# A helical minibinder on the strands of an L,D-transpeptidase

The starting design was an 80-residue minibinder that laid its first and third helices against the strands and neighbouring loops of an L,D-transpeptidase from Bacillota. All structures and binding effects described here were computed, and none was measured.

Target sequence: MRRPRCNRANCRIIVNTCTHKLHLIIDDNLYKSYPIAVGKMLDKIHPSTYEIVDKKCNPGGRYGARWIGLNKKHYGIHGTDDPFSIGRSVSHGCIRVHNKDILNLVRYVWVGTRVKIV

Starting design: SAKKIIKIVKAIARFVIKFLMKDDDDVDLKQMLKKLKSAKKYMKSAAKSSSDSKVKKLAEDYIDFIDALIVAVEQKKKKK

Co-folded model of the target and the binder:
């Protein structure tokens, strides 16, 4: 807690697919919660622990402002060109957040950050 | 008070997060779930007793977060 905000801080993400919320944990404390959209098909988002493997600026189109890739093919946390989808289940296995939220989130997470999806 | 309740809940959540980060088989999972369920109840009480919208929002976020922790602990209990 005394260290300045560090991109290598003990950051974790927990995603509640039932309530459409993403929780950012920094130094074992809940730092911020974000509303999200999640895929509708159960086989597209399996409850498990994943790891961030990639971050991209300007991924284009439906992906909005940023893309954060997980160590499962086609799984990611990204922005959106359709803000009305937030808080709902959608047809793809991605986790969508508002563009303002993904721009905030990418400041704290790194390749290797653990993401628990429940 | 709501501030005291939030402090207690933060302590419980922090303990559970540290456990989930370590694969420690010596932890009593039933007791951990009991503490999490109590923390949820405490946070609901804090939300009801406060007229401050920031406190209510914080409590609601923590309730959801605690529910996610409960699911994660239950999943670990069923490990393969």
């Amino acid at each position: 807690m005394r260290r300045p905000r560090c991109n290598r801080a003990n950051c974790r993400i927990i995603v509640n697919t039932c309530t459409h919320k993403l929780h950012l944990i920094i130094d074992d404390n809940l730092y911020k919660s974000y509303p999200i959209a999640v895929g509708k098909m159960l086989d597209k988002i399996h409850p498990s622990t994943y790891e961030i493997v990639d971050k991209k600026c300007n991924p284009g189109g439906r992906y909005g402002a940023r893309w954060i890739g997980l160590n499962k093919k086609h799984y990611g946390i990204h922005g959106t060109d359709d803000p009305f989808s937030i808080g709902r289940s959608v047809s793809h296995g991605c986790i969508r957040v508002h563009n303002k939220d993904i721009l905030n989130l990418v400041r704290y997470v790194w390749v290797g950050t653990r993401v628990k999806i429940v | 008070s709501a501030k005291k309740i939030i402090k207690i809940v933060k302590a419980i959540a922090r303990f559970v997060i540290k456990f989930l980060m370590k694969d420690d088989d010596d932890v009593d999972l039933k007791q951990m779930l009991k503490k999490l369920k109590s923390a949820k109840k405490y946070m609901k009480s804090a939300a009801k007793s406060s007229s401050d919208s920031k406190v209510k929002k914080l409590a609601e976020d923590y309730i959801d977060f605690i529910d996610a922790l409960i699911v994660a602990v239950e999943q670990k209990k069923k490990k393969k």

Helix 3 supplied most of the contact. Its F65 lay against target H23, I25 and L30, with Y62 also on target L30. Beside them, binder D64 hydrogen-bonded to target N16, T19 and H23, while binder D61 formed a salt bridge with target K21. Farther along, V71 met target V118 and Q75 reached target P47 and K116. From helix 1, R14, I17 and K18 gathered around target D28, and M21 rested on target R12.

Each mutant was built on the best design so far, the incumbent, and compared with it.

## Helix 3 along the target's strands

When I12L, A13L and F65L were introduced, the predicted complex was tighter. Binder positions 12 and 13 had no steady target contact before or after. L65 kept the phenylalanine's partners, target H23, I25 and L30, and added I14. Leucine may have fitted this largely aliphatic patch better than a flat ring, although its contribution was not isolated. All three edits were carried forward.

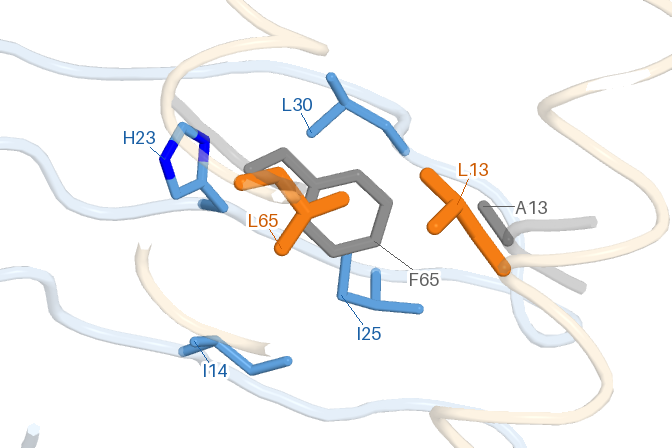
F65L and A13L with target I14, H23, I25 and L30; old side chains are gray, new ones orange and target residues blue. These views use one predicted model apiece and draw its polar contacts as dashes; some don't hold up in repeat predictions, and the text doesn't count them.

Consider next K18W, L65I and L69F, which hurt predicted binding. Binder W18 gave up the lysine's contact with target D28. I65 lost target I14 and I25, though F69 now leaned on I14. Isoleucine branches closer to the backbone than leucine and may have covered the patch less well despite its equal size.

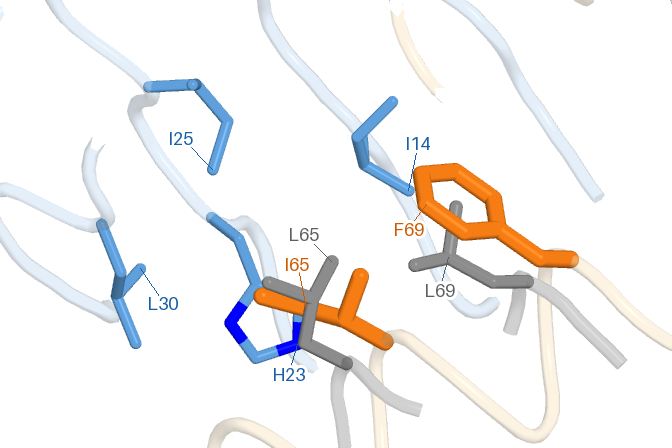
L65I and L69F with target I14, H23, I25 and L30.

Set against the incumbent, the K18L, D64N and L65A mutant was far inferior in predicted binding. It could not be placed reliably on the target. The edits removed a positive charge beside target D28, neutralized the aspartate bonded to target N16, T19 and H23, and cut away most of binder L65. Any of these could have mattered.

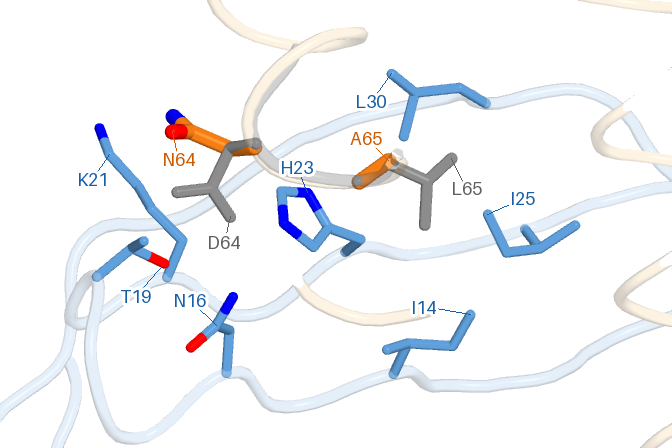
D64N and L65A with target I14, N16, T19, H23, I25 and L30.

Carrying D64N, D67H and Q75L, the binder was expected to bind about as before. N64 lost the aspartate's side-chain hydrogen bonds but bonded to target N16 through its backbone. Binder H67 also bonded to N16 and touched target C18, while L75 stayed on target P47. The new histidine may have offset the loss at position 64. The incumbent remained.

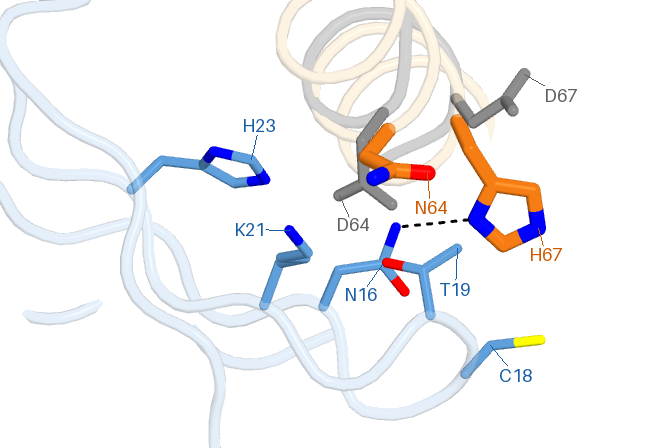
D64N and D67H with target N16, C18, T19, K21 and H23.

With D64E, L65V and Q75I in place, the modelled complex was much weaker. Binder E64 formed a salt bridge with target K21, binder D61 lost its own, and position 64 no longer bonded to target N16, T19 or H23. V65 reached only target H23 and L30, while I75 kept target P47. Glutamate was plausibly too long for the polar site, and valine too short for the hydrophobic one.

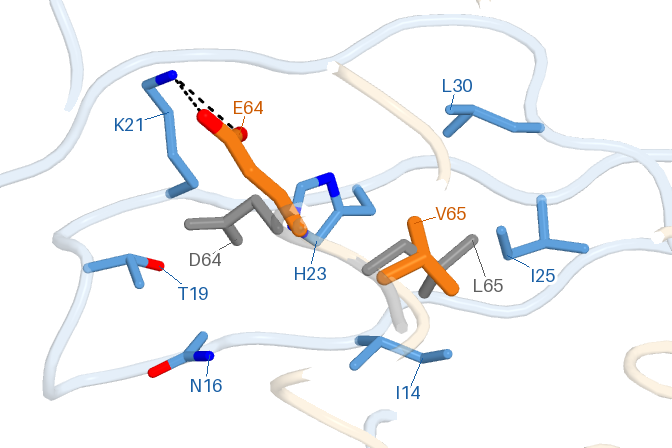
D64E and L65V with target N16, T19, K21, H23 and L30.

The next edits, K10Y, D64E and A68M, badly hurt predicted binding and left no trustworthy pose. Binder K10 had only grazed target N29, whereas D64 and A68 had both sat against target N16. Lengthening two side chains there could have held helix 3 away from the surface.

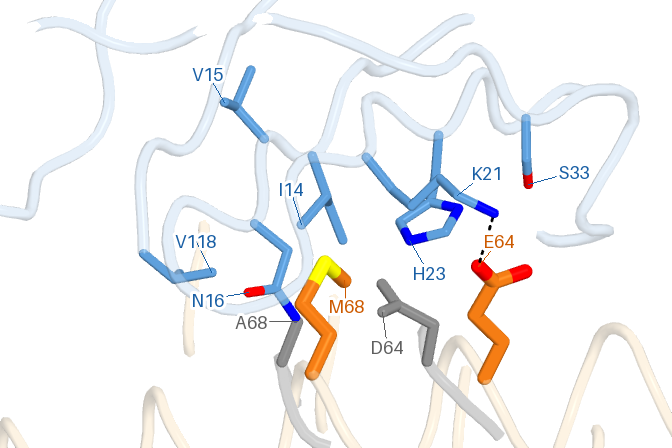
D64E and A68M with target I14, N16, K21, H23 and V118.

Compared with the incumbent, the Y62L, A68I and A72S mutant was predicted to bind far less well. Its placement was uncertain. Previously, binder Y62 had covered target L30, A68 had met target N16, and A72 had brushed target K116 and V118. Crowding at position 68 was again a possible cause, though inseparable from the other edits.

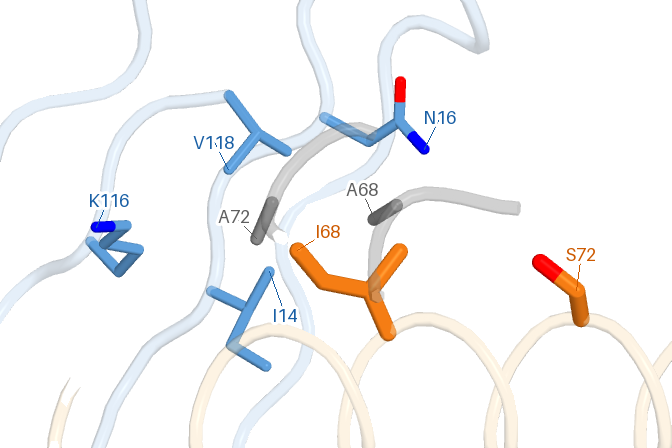
A68I and A72S with target I14, N16, K116 and V118.

## The charged flanks and the surface between them

Bearing R14Y, D61Y and Q75Y, the binder had about the same computed affinity. Y14 stayed on target D28 but left N29, Y61 kept target S33 without the salt bridge to K21, and Y75 spread over target H46 and P47. These positions apparently had room for aromatic rings, whose packing may have balanced the lost charge interactions. The edits were not retained.

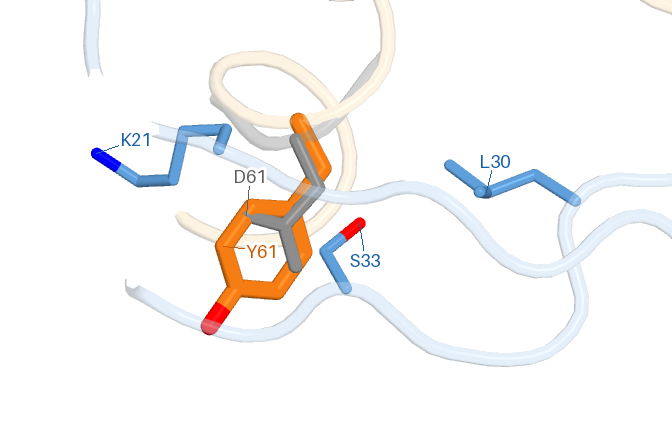
D61Y with target K21, L30 and S33.

When R14N, L65M and A68S were made, the predicted complex was much weaker. Binder N14 bonded to the backbone of target D28, and M65 lost target I14. S68 formed hydrogen bonds with target T19 and H23, but the binder shifted, breaking the bond from D64 to target N16 and the contacts of D61 with target K21 and S33. The serine may have competed for the aspartate's partners, so that new hydrogen bonds came at the expense of existing ones.

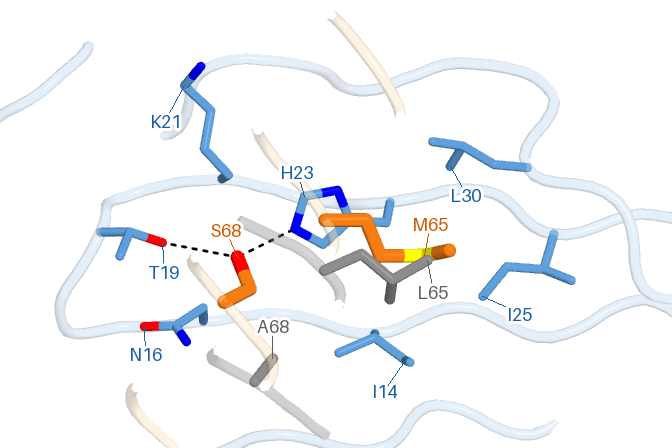
L65M and A68S with target I14, N16, T19, H23 and L30.

As for A68I, L69E and Q75I, they sharply reduced predicted binding, and no dependable pose emerged. Binder A68 had lain on target N16, L69 near target I14, and Q75 on target P47. Extra bulk at 68 and a carboxylate beside a hydrophobic residue were both plausible liabilities, since a charge is costly to remove from water.

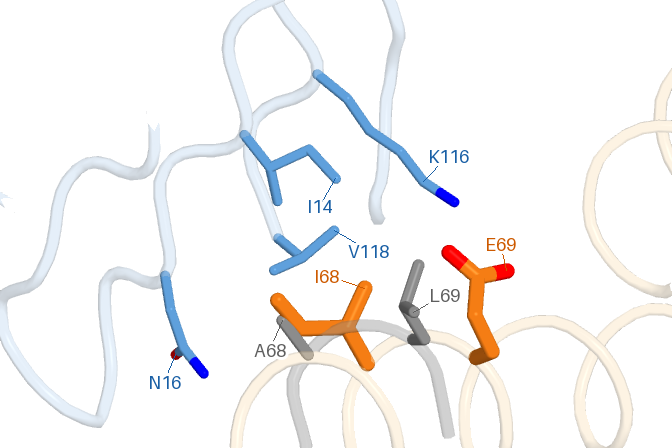
A68I and L69E with target I14, N16, K116 and V118.

Weighed against the incumbent, the K10L, R14E and K18R mutant was inferior in modelled binding. Binder L10, like the lysine, only skimmed target N29. R18 gained a salt bridge with target D28, but E14 brought a negative charge close to that same aspartate. Repulsion may have outweighed the new attraction.

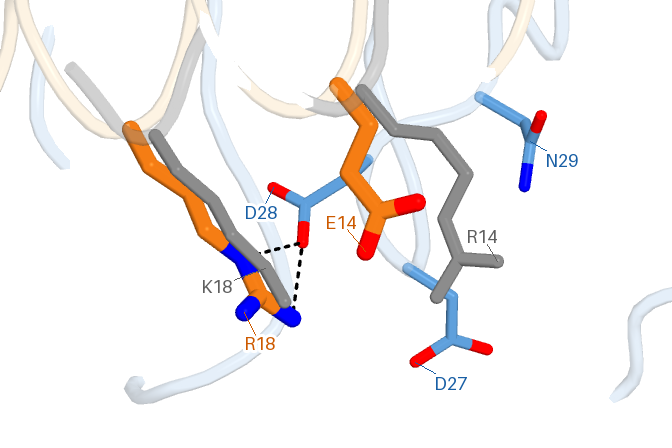
R14E and K18R with target D27, D28 and N29.

## The rim and its neighbouring contacts

Given I6R, Y62H and Q75K, the binder was predicted to bind more readily. R6 lightly touched target N29, L30 and Y31, where isoleucine had made no steady contact. H62 stayed on target L30 and K75 on target P47. Along helix 1, K10 gained target D28, I17 gained target R12 and M21 gained target K116. Meanwhile, binder R14 left target N29, and D61 lost its salt bridge. The benefit may have come from these scattered adjustments, as no single contact explained it. This mutant became the incumbent.

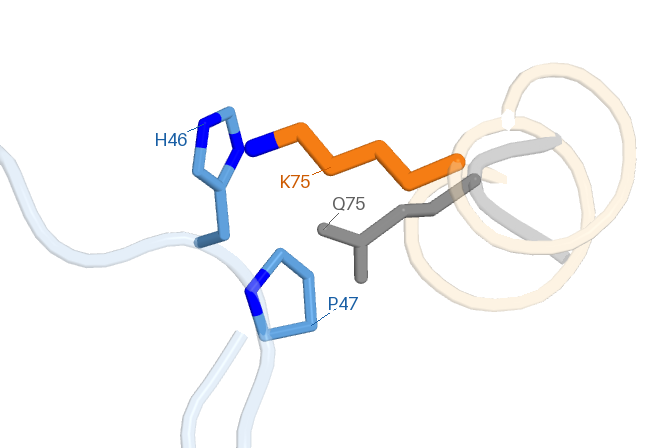
Q75K with target H46 and P47.

Once R6L, L65F and A68R were introduced, the computed complex was weaker. The binder adopted a different pose, with L6 making no steady contact and F65 moving to target N16, C18 and V118. R68 bonded to target T17 and formed a salt bridge with target D43. The long arginine probably could not fit where alanine had been, and the new contacts apparently did not repay the loss of the old.

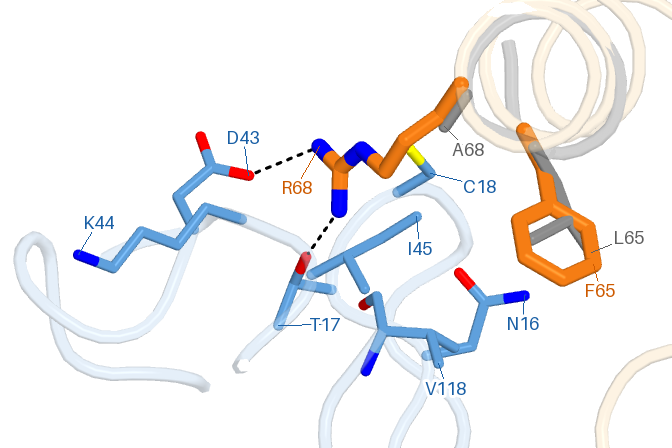
A68R and L65F with target N16, T17, C18, D43 and V118, the old binder laid onto the new pose.

Take next R14Y, D61S and A72Y, which greatly hurt predicted binding and gave no reliable placement. The replaced residues had touched target D28, S33 and V118, respectively. Because R14Y had been tolerated in another combination, suspicion fell more on the shortened side chain at 61 or on a ring crowding target V118.

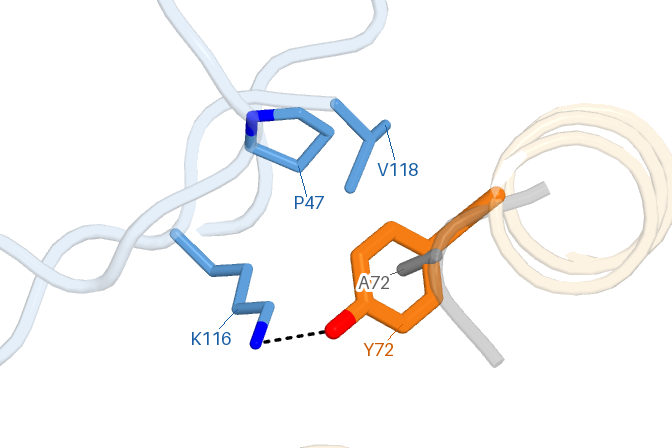
A72Y with target P47, K116 and V118.

Beside the incumbent, the M21Q, D61A and V71I mutant showed far poorer predicted binding. Binder M21 had nestled against target R12, R114 and K116, whereas glutamine only grazed the arginines. A61 barely reached target S33, and I71 kept target V118. Methionine may have suited the long hydrocarbon stems of those basic residues, but the lost packing at 61 could also have counted.

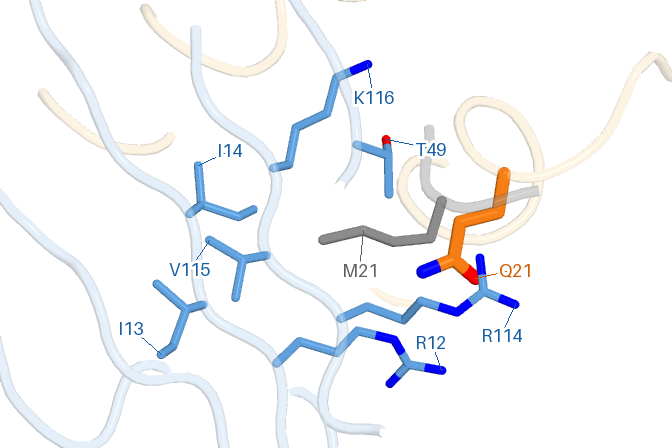
M21Q with target R12, T49, R114 and K116.

With R6L, R14H and L69H, the binder was expected to bind much less readily. L6 lost its light contacts, and H69 only brushed target I14, against which leucine had packed. Although H14 hydrogen-bonded to target D28, the pose shifted, separating binder K10 from target D28 and D61 from target S33, and breaking a bond from D64 to target N16. A polar ring at 69 may have helped unseat helix 3.

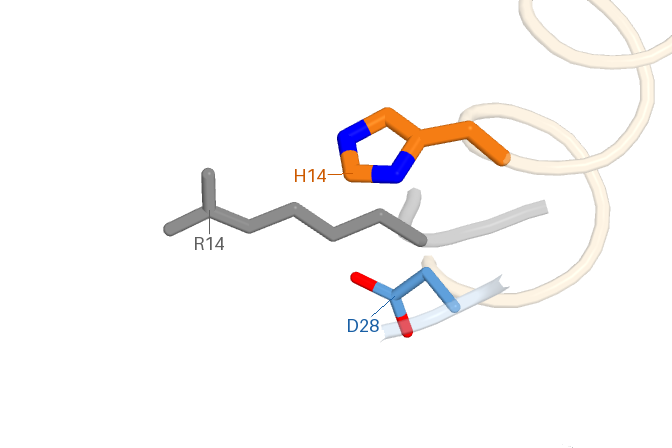
R14H with target D28.

## The polar site and the hydrophobic patch

When M21K, H62R and D64E were combined, the predicted complex was far weaker, with no credible pose. The edits put a positive charge where methionine had faced target R12, R114 and K116, replaced the ring on target L30, and lengthened binder D64. Both charge repulsion and disturbed hydrogen bonding were reasonable explanations.

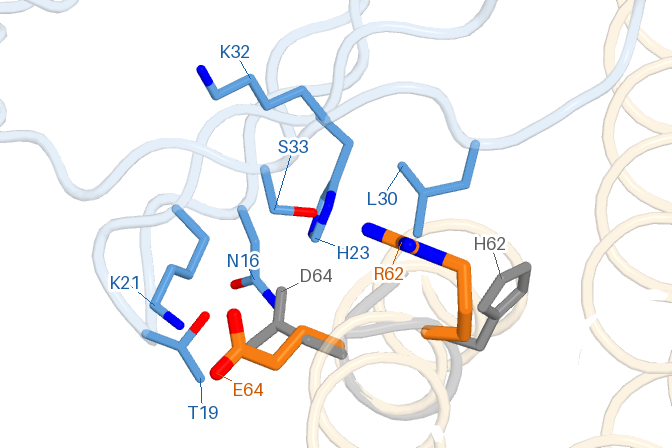
D64E and H62R with target N16, T19, K21, H23 and L30, the mutant laid onto the earlier design's pose.

Another combination, K10L, L20F and L65F, severely hurt modelled binding and left the binder's position unresolved. K10 had touched target D28, and L20 had skirted target T49 and K116. Phenylalanine at 65 had sat on target H23, I25 and L30 in the starting design, so its return alone did not readily explain so large a loss.

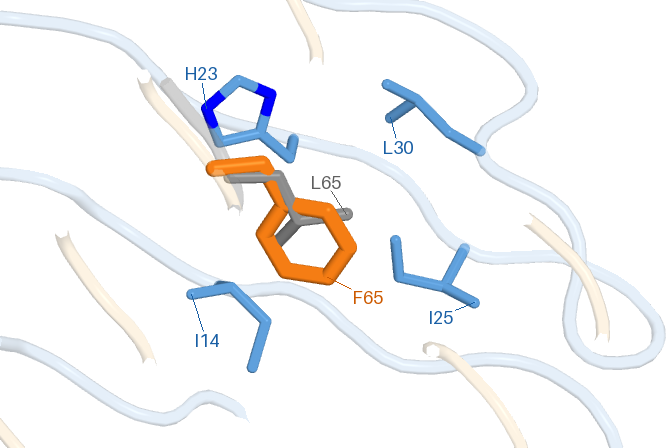
L65F with target I14, H23, I25 and L30, the mutant laid onto the earlier design's pose.

Judged against the incumbent, the L13I, D61S and D64P mutant was far inferior in predicted affinity. No pose could be trusted. Binder L13 had made only glancing contacts, and D61 had rested on target S33. Proline could supply none of the aspartate's side-chain bonds to target N16, T19 and H23, and it may also have bent helix 3.

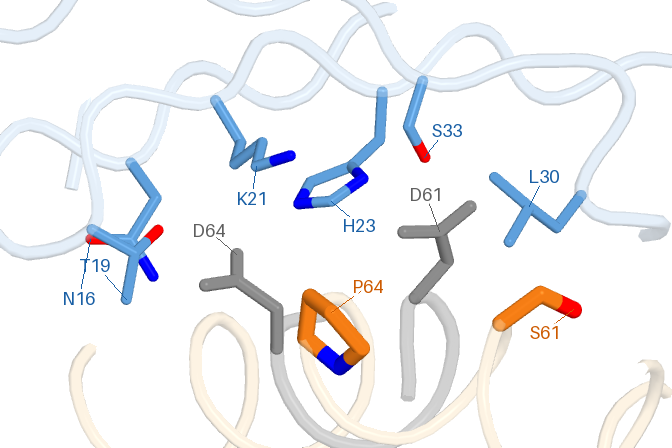
D64P and D61S with target N16, T19, K21, H23 and S33.

## What this target wanted from a binder

The best design carried I6R, I12L, A13L, Y62H, F65L and Q75K. It was predicted to bind far better than the starting design, and its interface was modelled with confidence.

Final design: SAKKIRKIVKALLRFVIKFLMKDDDDVDLKQMLKKLKSAKKYMKSAAKSSSDSKVKKLAEDHIDLIDALIVAVEKKKKKK

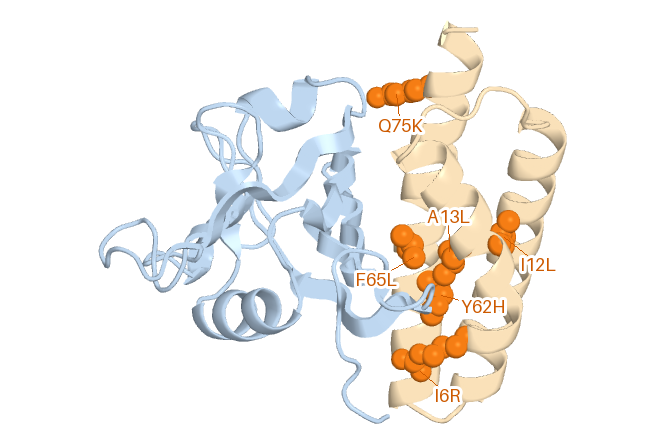
The final complex, with the target pale blue, the binder pale orange and side chains that differ from the start as orange spheres.

The predictions favored a closely fitted helix 3, although every preference was inferred from edits made in groups. At binder position 65, leucine covered target I14, H23, I25 and L30 more fully than any alternative that could be placed. At 64, aspartate suited target N16, T19 and H23. Asparagine was tolerated once, alongside D67H and Q75L, while glutamate and proline appeared only in much poorer mutants. Alanine was favored at 68, where every replacement accompanied weaker predicted binding, and at 72 against target V118. Leucine at 69 offered target I14 a nonpolar partner.

On helix 1, the predictions favored basic side chains at 10 and 14 near target D28, isoleucine at 17 against target R12 and I25, and methionine at 21 against target R12, R114 and K116. Other positions allowed more variety: tyrosine or histidine at 62 covered target L30, and several side chains at 75 reached target P47. At 61, packing against target S33 seemed to matter more than the salt bridge.

The features to avoid were added bulk at 68 or 72, short or beta-branched residues at 65, polar residues at 21 or 69, and a negative charge beside target D28. New hydrogen bonds and salt bridges brought no predicted gain in mutants that moved the binder from its seat.